# Nanobody replacements against a WXG100 family protein

The target was a WXG100 family type VII secretion target from a Chloroflexota bacterium.

Target sequence: MPEEFSVDPESLLRASARFSLESVELDAALARLRESLSALGDVCGDDEQGHTFGAAYKPNVAKLDKAMANLVEGLGGIGDAFDVMATNYLGGDSASQVRSR

Starting nanobody, numbered sequentially rather than by an antibody scheme: QVQLVESGGGLVQPGGSLRLSCAASGFTVSDRQMSWVRQAPGEGFEWVSSIFKAGVIVDGDSAKGRFTTSRDDAKNTLYLQMSNLQPEDTGVYYCATGSSSSDDSGPVSWGQGTQVTVSS

Folding the sequences together gives this model.
């Protein structure tokens, strides 16, 4: 019976898979957003209202796109980190010392 | 450039079997976590299984006991053998790779998917 906390490599791998899935879901959402925006084409007109809308709209869309892309990368990176931690447990000192501590 | 191409989907009757393939290029499948995910129409993604860099396979709840994930490093291909398929298994199946900090190639990559339809 373990007296100390031990790391379960499968739990780390399940967490890795969860973060990787979240990254995929966000990337798919970003791809759908980009497709929707592309399908609309250039909706900004050349008149004064169209120019004013475009000047506010286009930079904010670009900021959102970059923020989502950064989140996709961050979630994937967390997933990889958990994979590396689990791999280190399985490949490193796998003697019961780590698990019995 | 990382590319993933899924194939092997189709129409089967309940209880049937299918083998999906995911041909990878631009990276080595053993260097990254690889996953199968699926999406039923109008639903979010559901995790099916993963095979990790060390070769360990972890199945999601819906796949346990019925689906087998494997990797052929010589062909750089990931497989999903599905058996005892039921209508609730209907959806588009995607393979996905996790990010790798060692190659800076971006966070994740996923293919176009392959349709699996289980109907009588």
């Amino acid at each position: 019976m373990p007296e100390e906390f031990s790391v379960d490599p499968e739990s780390l791998l399940r967490a890795s898979a969860r973060f990787s899935l979240e990254s995929v879901e966000l990337d798919a959402a970003l791809a759908r957003l980009r497709e929707s925006l592309s399908a609309l084409g250039d909706v900004c007109g050349d008149d004064e209202q169209g120019h004013t809308f475009g000047a506010a709209y286009k930079p904010n869309v670009a900021k959102l796109d970059k923020a989502m892309a950064n989140l996709v990368e961050g979630l994937g990176g967390i997933g990889d980190a958990f994979d590396v931690m689990a791999t280190n447990y399985l490949g490193g000192d796998s003697a019961s010392q780590v698990r019995s501590r | 450039q990382v590319q993933l191409v899924e194939s092997g989907g189709g129409l089967v009757q309940p209880g049937g079997s299918l083998r999906l393939s995911c041909a990878a290029s631009g990276f080595t499948v053993s260097d990254r976590q690889m996953s199968w995910v699926r999406q039923a129409p109008g639903e979010g993604f559901e995790w099916v299984s993963s095979i990790f860099k060390a070769g360990v396979i972890v199945d999601g709840d819906s796949a346990k006991g019925r689906f087998t994930t494997s990797r052929d490093d010589a062909k750089n291909t990931l497989y999903l053998q599905m058996s005892n398929l039921q209508p609730e298994d209907t959806g588009v199946y995607y393979c996905a790779t996790g990010s790798s900090s060692s190659d800076d190639s971006g966070p994740v990559s996923w293919g176009q998917g392959t349709q699996v339809t289980v109907s009588s």

All structures and effects reported here are a model's predictions, plausible but not checked by experiment.

## Step 1: K53P

Binder K53, in CDR2, formed a salt bridge with target D80 and rested against D83. Proline here was predicted to weaken binding greatly, and the starting sequence remained the working design. The variant had no dependable placement on the target. Proline probably cost the charge pairing and may also have distorted the loop.

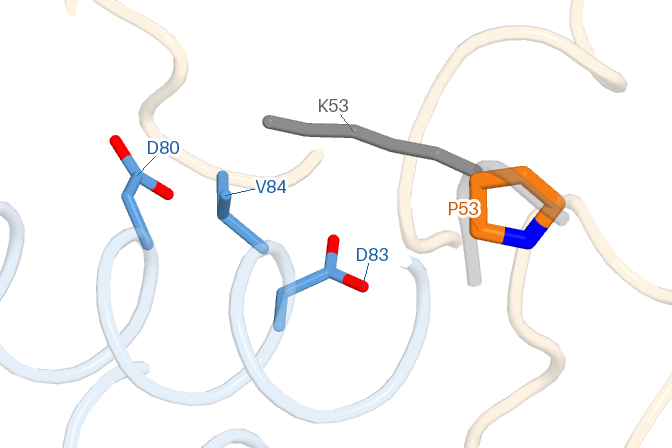
K53P near target D80, D83 and V84, with the old side chain gray, the new one orange and target residues blue. Throughout, dashed lines are the polar contacts of just the one model drawn; the text goes by what most predictions agree on, which may be fewer bonds.

## Step 2: P107Y

In CDR3, binder P107 lay against target E73. Its replacement with tyrosine was predicted to weaken binding and was dropped. The binding arrangement became uncertain, perhaps because proline had held the loop in shape or because the larger ring lacked room.

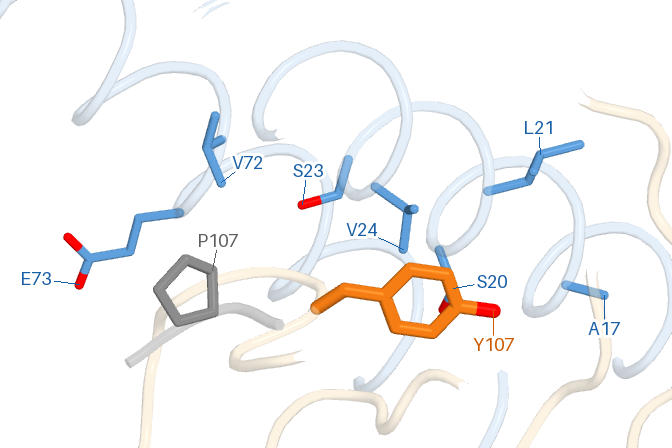
P107Y, overlaid on the earlier design's pose, with target residues including S23, V24, V72 and E73.

## Step 3: Q33G

Binder Q33, in CDR1, hydrogen-bonded to target S16 and S20. A large weakening of binding was predicted for glycine, so glutamine stayed. No reliable complex emerged. Glycine has no side chain to reach the serine hydroxyls, which likely removed a polar anchor.

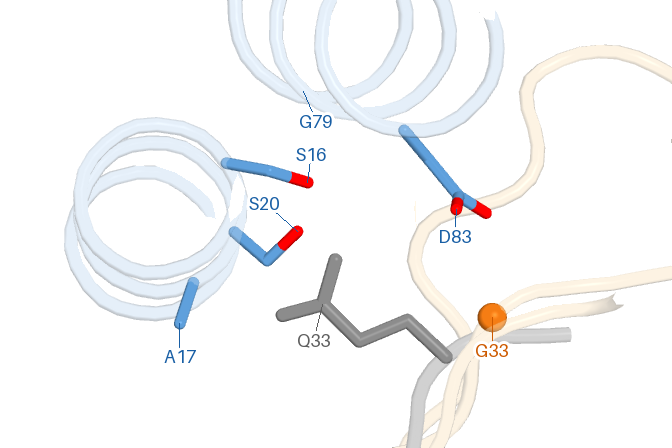
Q33G beside target S16, A17, S20 and D83.

## Step 4: Q33Y

The same glutamine, partner to target S16 and S20, was changed to tyrosine. This was predicted to weaken binding sharply and was discarded, with the binder's position left unresolved. Tyrosine can form hydrogen bonds, but its rigid ring probably could not put a polar group where the glutamine amide had been.

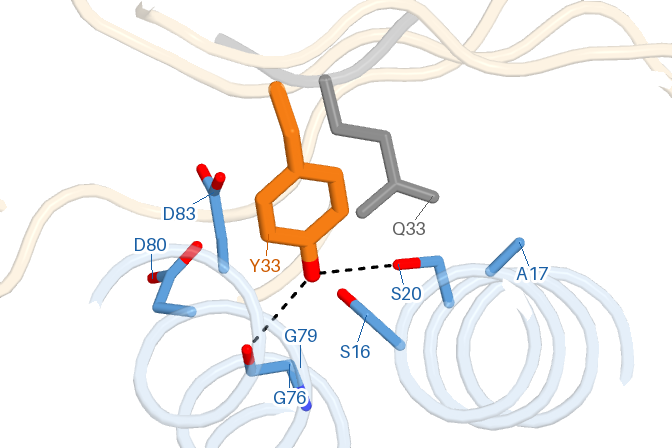
Q33Y among target S16, S20, D80 and D83.

## Step 5: S50F

Binder S50, at the base of CDR2, only grazed target A17. Phenylalanine was predicted to weaken binding, and the working design kept serine. The model could not settle on a complex. The slight original contact may have marked a tight space with no room for a ring.

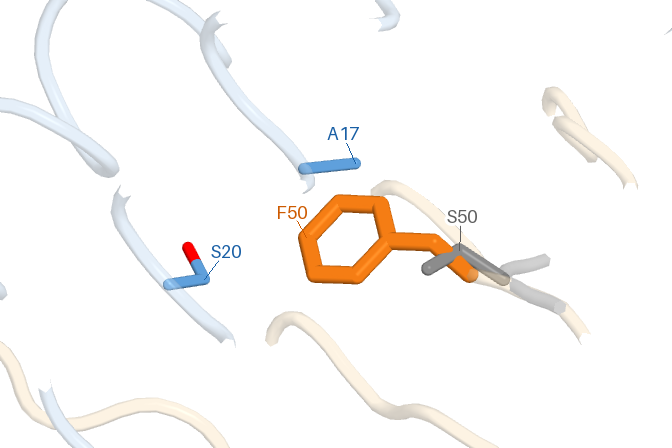
S50F near target A17 and S20.

## Step 6: S50L

Leucine was tried next in place of binder S50, with its faint contact to target A17. The prediction was a severe weakening of binding, and the replacement was rejected. Again no placement was trustworthy. Both results suggested a need for a small or polar residue, though they did not explain why leucine fared worse than phenylalanine.

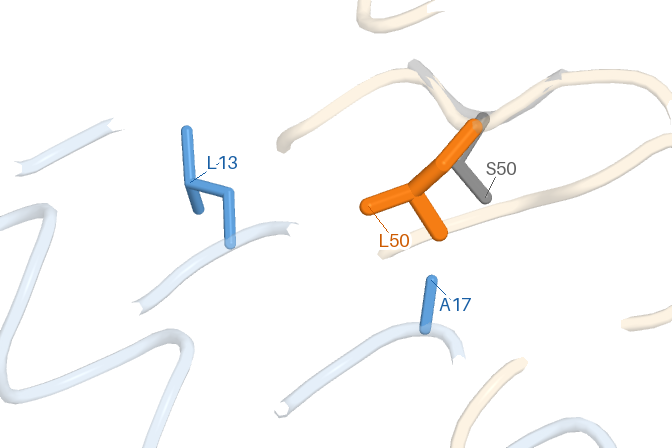
S50L, superimposed on the earlier design's pose, near target L13 and A17.

## Step 7: S99G

Binder S99, in CDR3, sat against target G76 and hydrogen-bonded to the backbone of G76 and G77. Changing it to glycine was predicted to strengthen binding, and the variant became the working design.

G99 only brushed target G76 and D80, while binder A54 gained a contact with target T87. Glycines leave a helix surface flat and its backbone exposed. Removing the side chain facing them may have let the binder seat better overall, outweighing the lost hydrogen bonds.

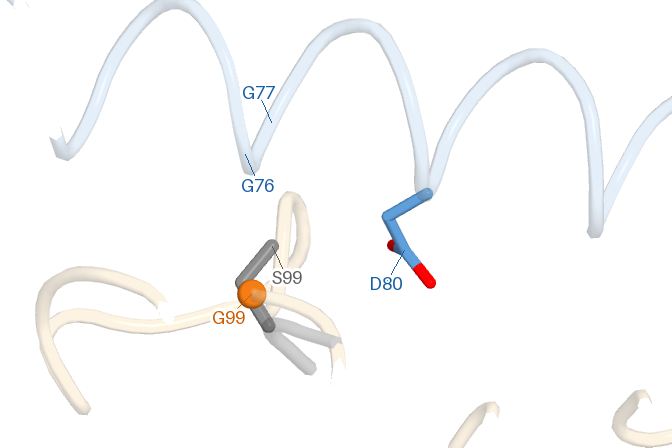
S99G opposite target G76, G77 and D80.

## Step 8: D59E

In the working design, binder D59 of CDR2 made only marginal contact with target R14. Lengthening it to glutamate was predicted to weaken binding, so aspartate was retained. E59 was just as marginal against R14, and binder A54 lost target T87. The extra reach bought no salt bridge, and a small shift of CDR2 may account for the loss.

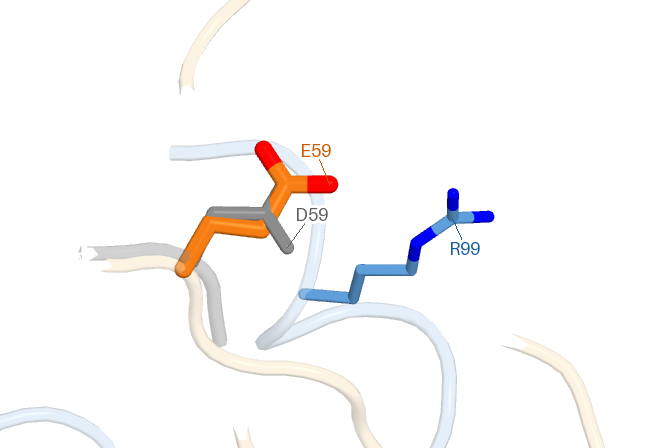
D59E with target R99.

## Step 9: F52N

Binder F52, in CDR2, nestled against target L13 and D83. With asparagine, binding was predicted to weaken drastically, and the change was abandoned. The variant found no convincing position. A small polar amide probably could not replace the ring's nonpolar cover over L13.

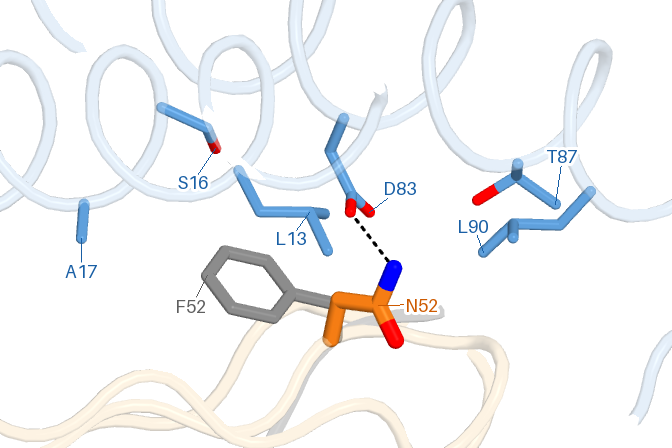
F52N with target residues including L13, D83, T87 and L90.

## Step 10: G99E

Binder G99, lightly touching target G76 and D80, was replaced with glutamate. This was predicted to weaken binding heavily, and glycine stayed. No dependable arrangement was found. Where even serine had done less well than glycine, a longer side chain likely crowded the helix, and its charge may have been repelled by target E73 and D80.

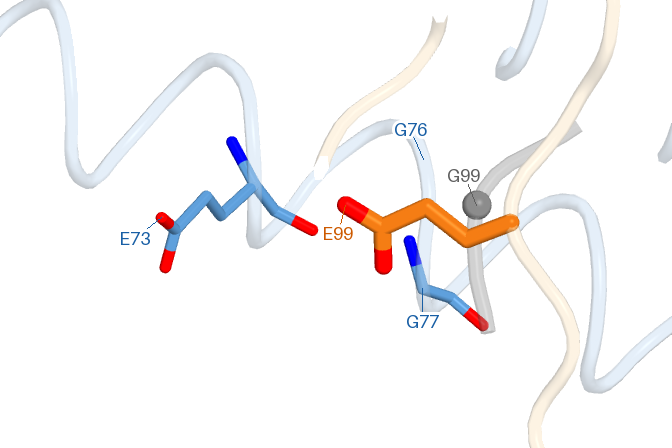
G99E facing target E73, G76 and G77.

## Step 11: S100F

Binder S100, in CDR3, skimmed target D80. Phenylalanine brought a large predicted weakening of binding and was not kept. The complex was poorly defined. A bulky nonpolar ring may have been a poor neighbor for the carboxylate, or too large for this close-lying stretch of loop.

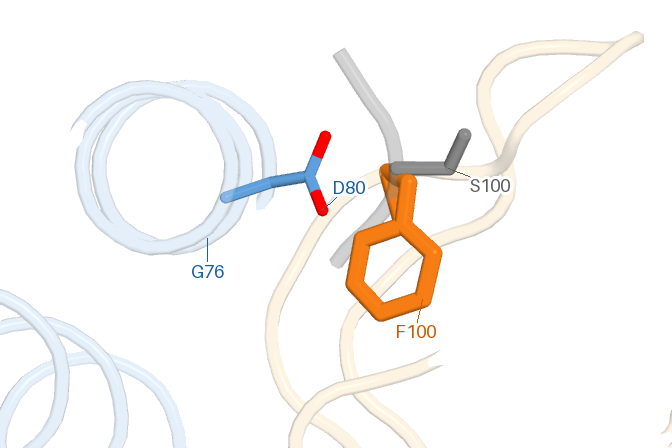
S100F near target G76 and D80.

## Step 12: G98V

Binder G98, in CDR3, had no persistent contact with the target. Valine was predicted to strengthen binding and joined G99 in the working design.

V98 pressed against target S20 and G76. Binder V108 also gained target D27 and V72 while losing S23. The compact branched side chain probably filled a gap over the small target residues, and it may have steadied the loop. Adjacent positions 98 and 99 thus favored quite different side chains.

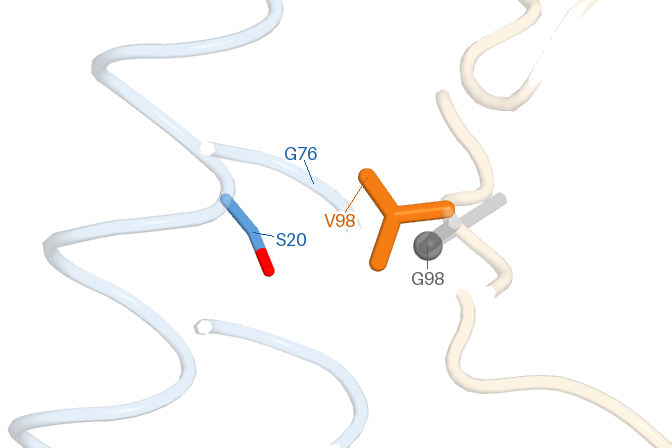
G98V next to target S20 and G76.

## Step 13: V58Y

Binder V58, in CDR2, lay against target L13 and R14. For tyrosine the model predicted weaker binding, and the working design was unchanged.

Y58 kept R14 but exchanged L13 for A17. Elsewhere, binder V108 regained target S23, while binder F45 lost V24 and binder V98 lost G76. The ring seemed to fit poorly over L13 and to nudge the binder away from contacts some distance off.

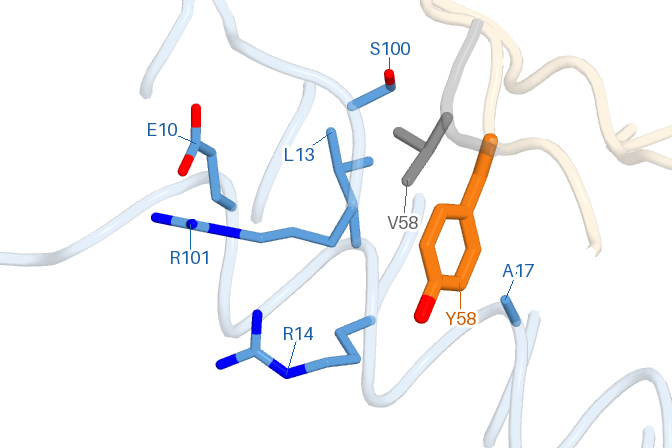
V58Y with target residues including E10, L13, R14 and A17.

## Step 14: F52Y

Binder F52, against target L13 and D83, received a hydroxyl by replacement with tyrosine. This was predicted to weaken binding markedly and was set aside. The binder could no longer be placed with confidence. Together with the asparagine result, this suggested a snug site for a nonpolar ring, where a hydroxyl would clash or be buried without a partner.

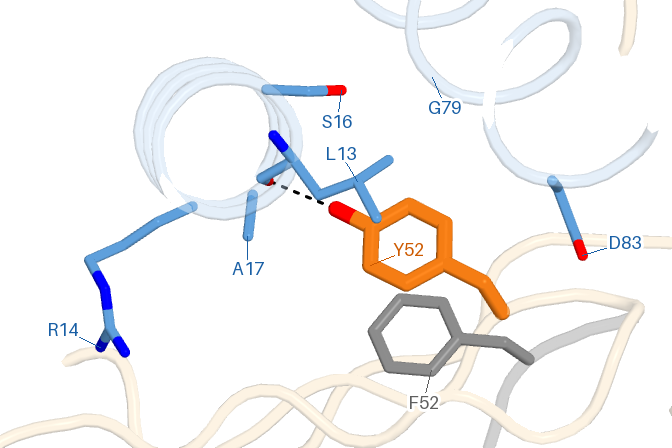
F52Y with target residues including L13, S16, A17 and D83.

## Step 15: S102T

Binder S102, in CDR3, made no lasting target contact. Threonine left predicted binding essentially unchanged, and serine was kept. T102 likewise stayed clear of the target, so its extra methyl group presumably had nothing to engage.

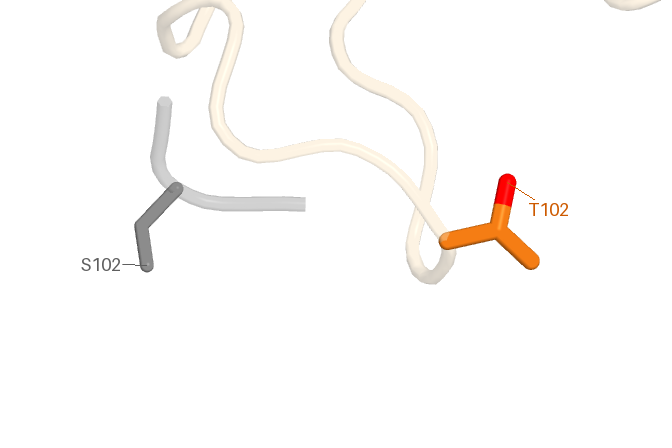
S102T, with the old binder laid onto the new pose and no target residue near enough to draw.

## Step 16: V58L

Binder V58, still in contact with target L13 and R14, was changed to leucine. Binding was predicted to strengthen, and L58 was carried forward with V98 and G99.

Leucine held both contacts and added target E10, although binder V108 lost target V72. A slightly longer, flexible aliphatic side chain could apparently reach the carbon portions of E10 and R14 without giving up L13, as tyrosine had.

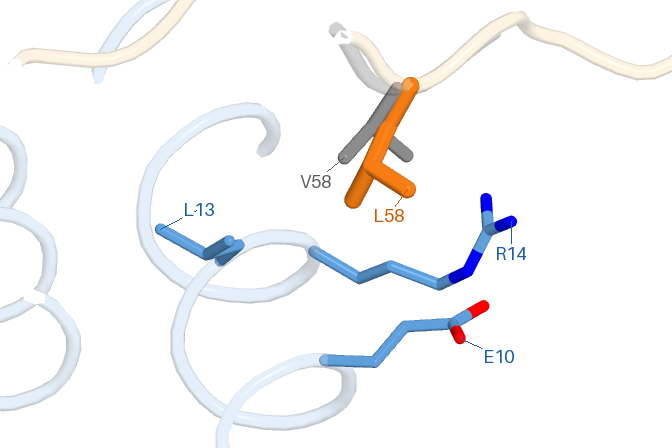
V58L against target E10, L13 and R14.

## Step 17: Q33K

By this point binder Q33 hydrogen-bonded to target D83 as well as S16 and S20. Lysine was predicted to weaken binding steeply and was not adopted. No credible complex resulted, despite the chance of a salt bridge to D83. Lysine only donates hydrogen bonds, whereas glutamine also accepts them. All the replacements here pointed to a need for the amide's particular reach and geometry.

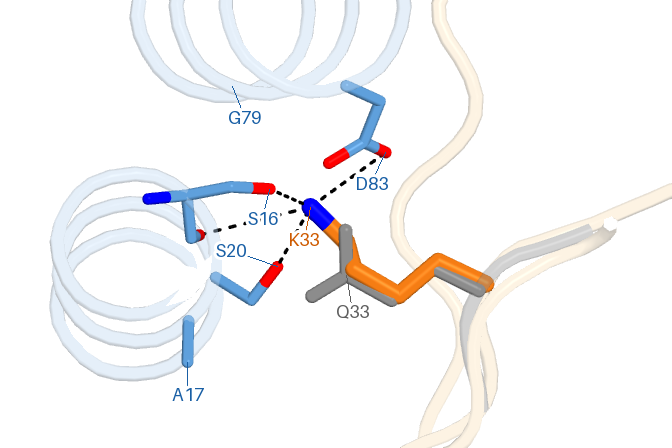
Q33K near target S16, S20 and D83.

## Step 18: V108L

Binder V108, in CDR3, rested on target V24 and D27. Leucine was predicted to strengthen binding and entered the working design.

L108 kept those contacts and reached target S23. Binder S100 gained a backbone hydrogen bond to target D80, and an unfavorable approach between binder K64 and target R14, both positive, disappeared. Fuller coverage around V24 and a slight reseating of the binder may both have contributed.

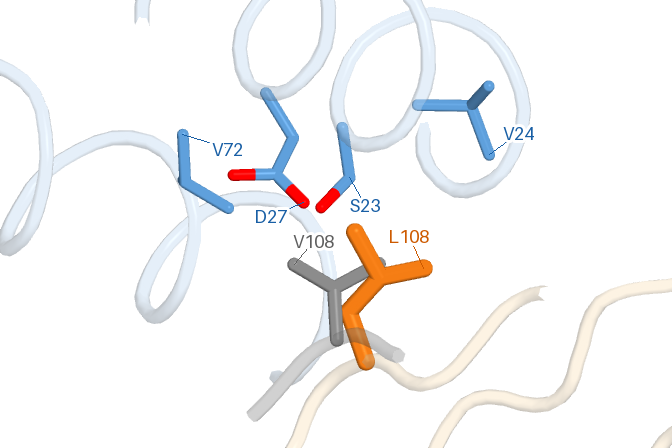
V108L with target S23, V24, D27 and V72.

## The resulting design

The best design carried V58L, G98V, S99G and V108L. It was predicted to bind far more strongly than the starting nanobody, with a confidently modelled interface.

Final sequence: QVQLVESGGGLVQPGGSLRLSCAASGFTVSDRQMSWVRQAPGEGFEWVSSIFKAGVILDGDSAKGRFTTSRDDAKNTLYLQMSNLQPEDTGVYYCATVGSSSDDSGPLSWGQGTQVTVSS

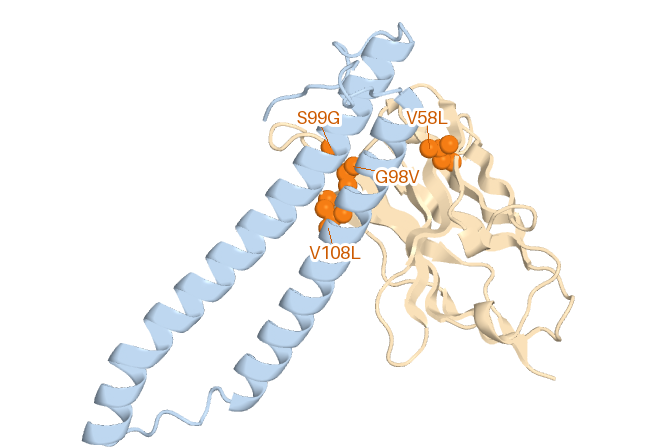
The whole final complex, with the target pale blue, the binder pale orange and side chains that differ from the start as orange spheres.

## What the predictions favor on this target

The modelled site was a helical face running along target E10 to A28 and E73 to T87. At its center, the predictions favored glutamine at binder 33, bonding to target S16, S20 and D83, and phenylalanine at binder 52, against target L13 and D83. Lysine at binder 53 paired with target D80, though only proline was tested in its place.

Moderate aliphatic side chains were favored where there was room: leucine at binder 58 over target E10, L13 and R14, valine at 98 over target S20, G76 and D80, and leucine at 108 over target S23, V24 and D27. Binder 99 did best as glycine, facing the flat surface at target G76 and G77.

The binder's framework also carried the interface, although these positions were never varied. V37 met target L21, W47 met A17, F45 covered V24, E25 and A28, and W110 lay over V24 and A28 while hydrogen-bonding to D27.

The predictions argued against large nonpolar residues at binder 50 and 100, tyrosine at 58 or 107, polar groups at 52, proline at 53, glutamate at 59 or 99, and giving up the amide at 33. Overall they favored preserving the central anchors and adjusting the surrounding fit by small changes in side-chain size.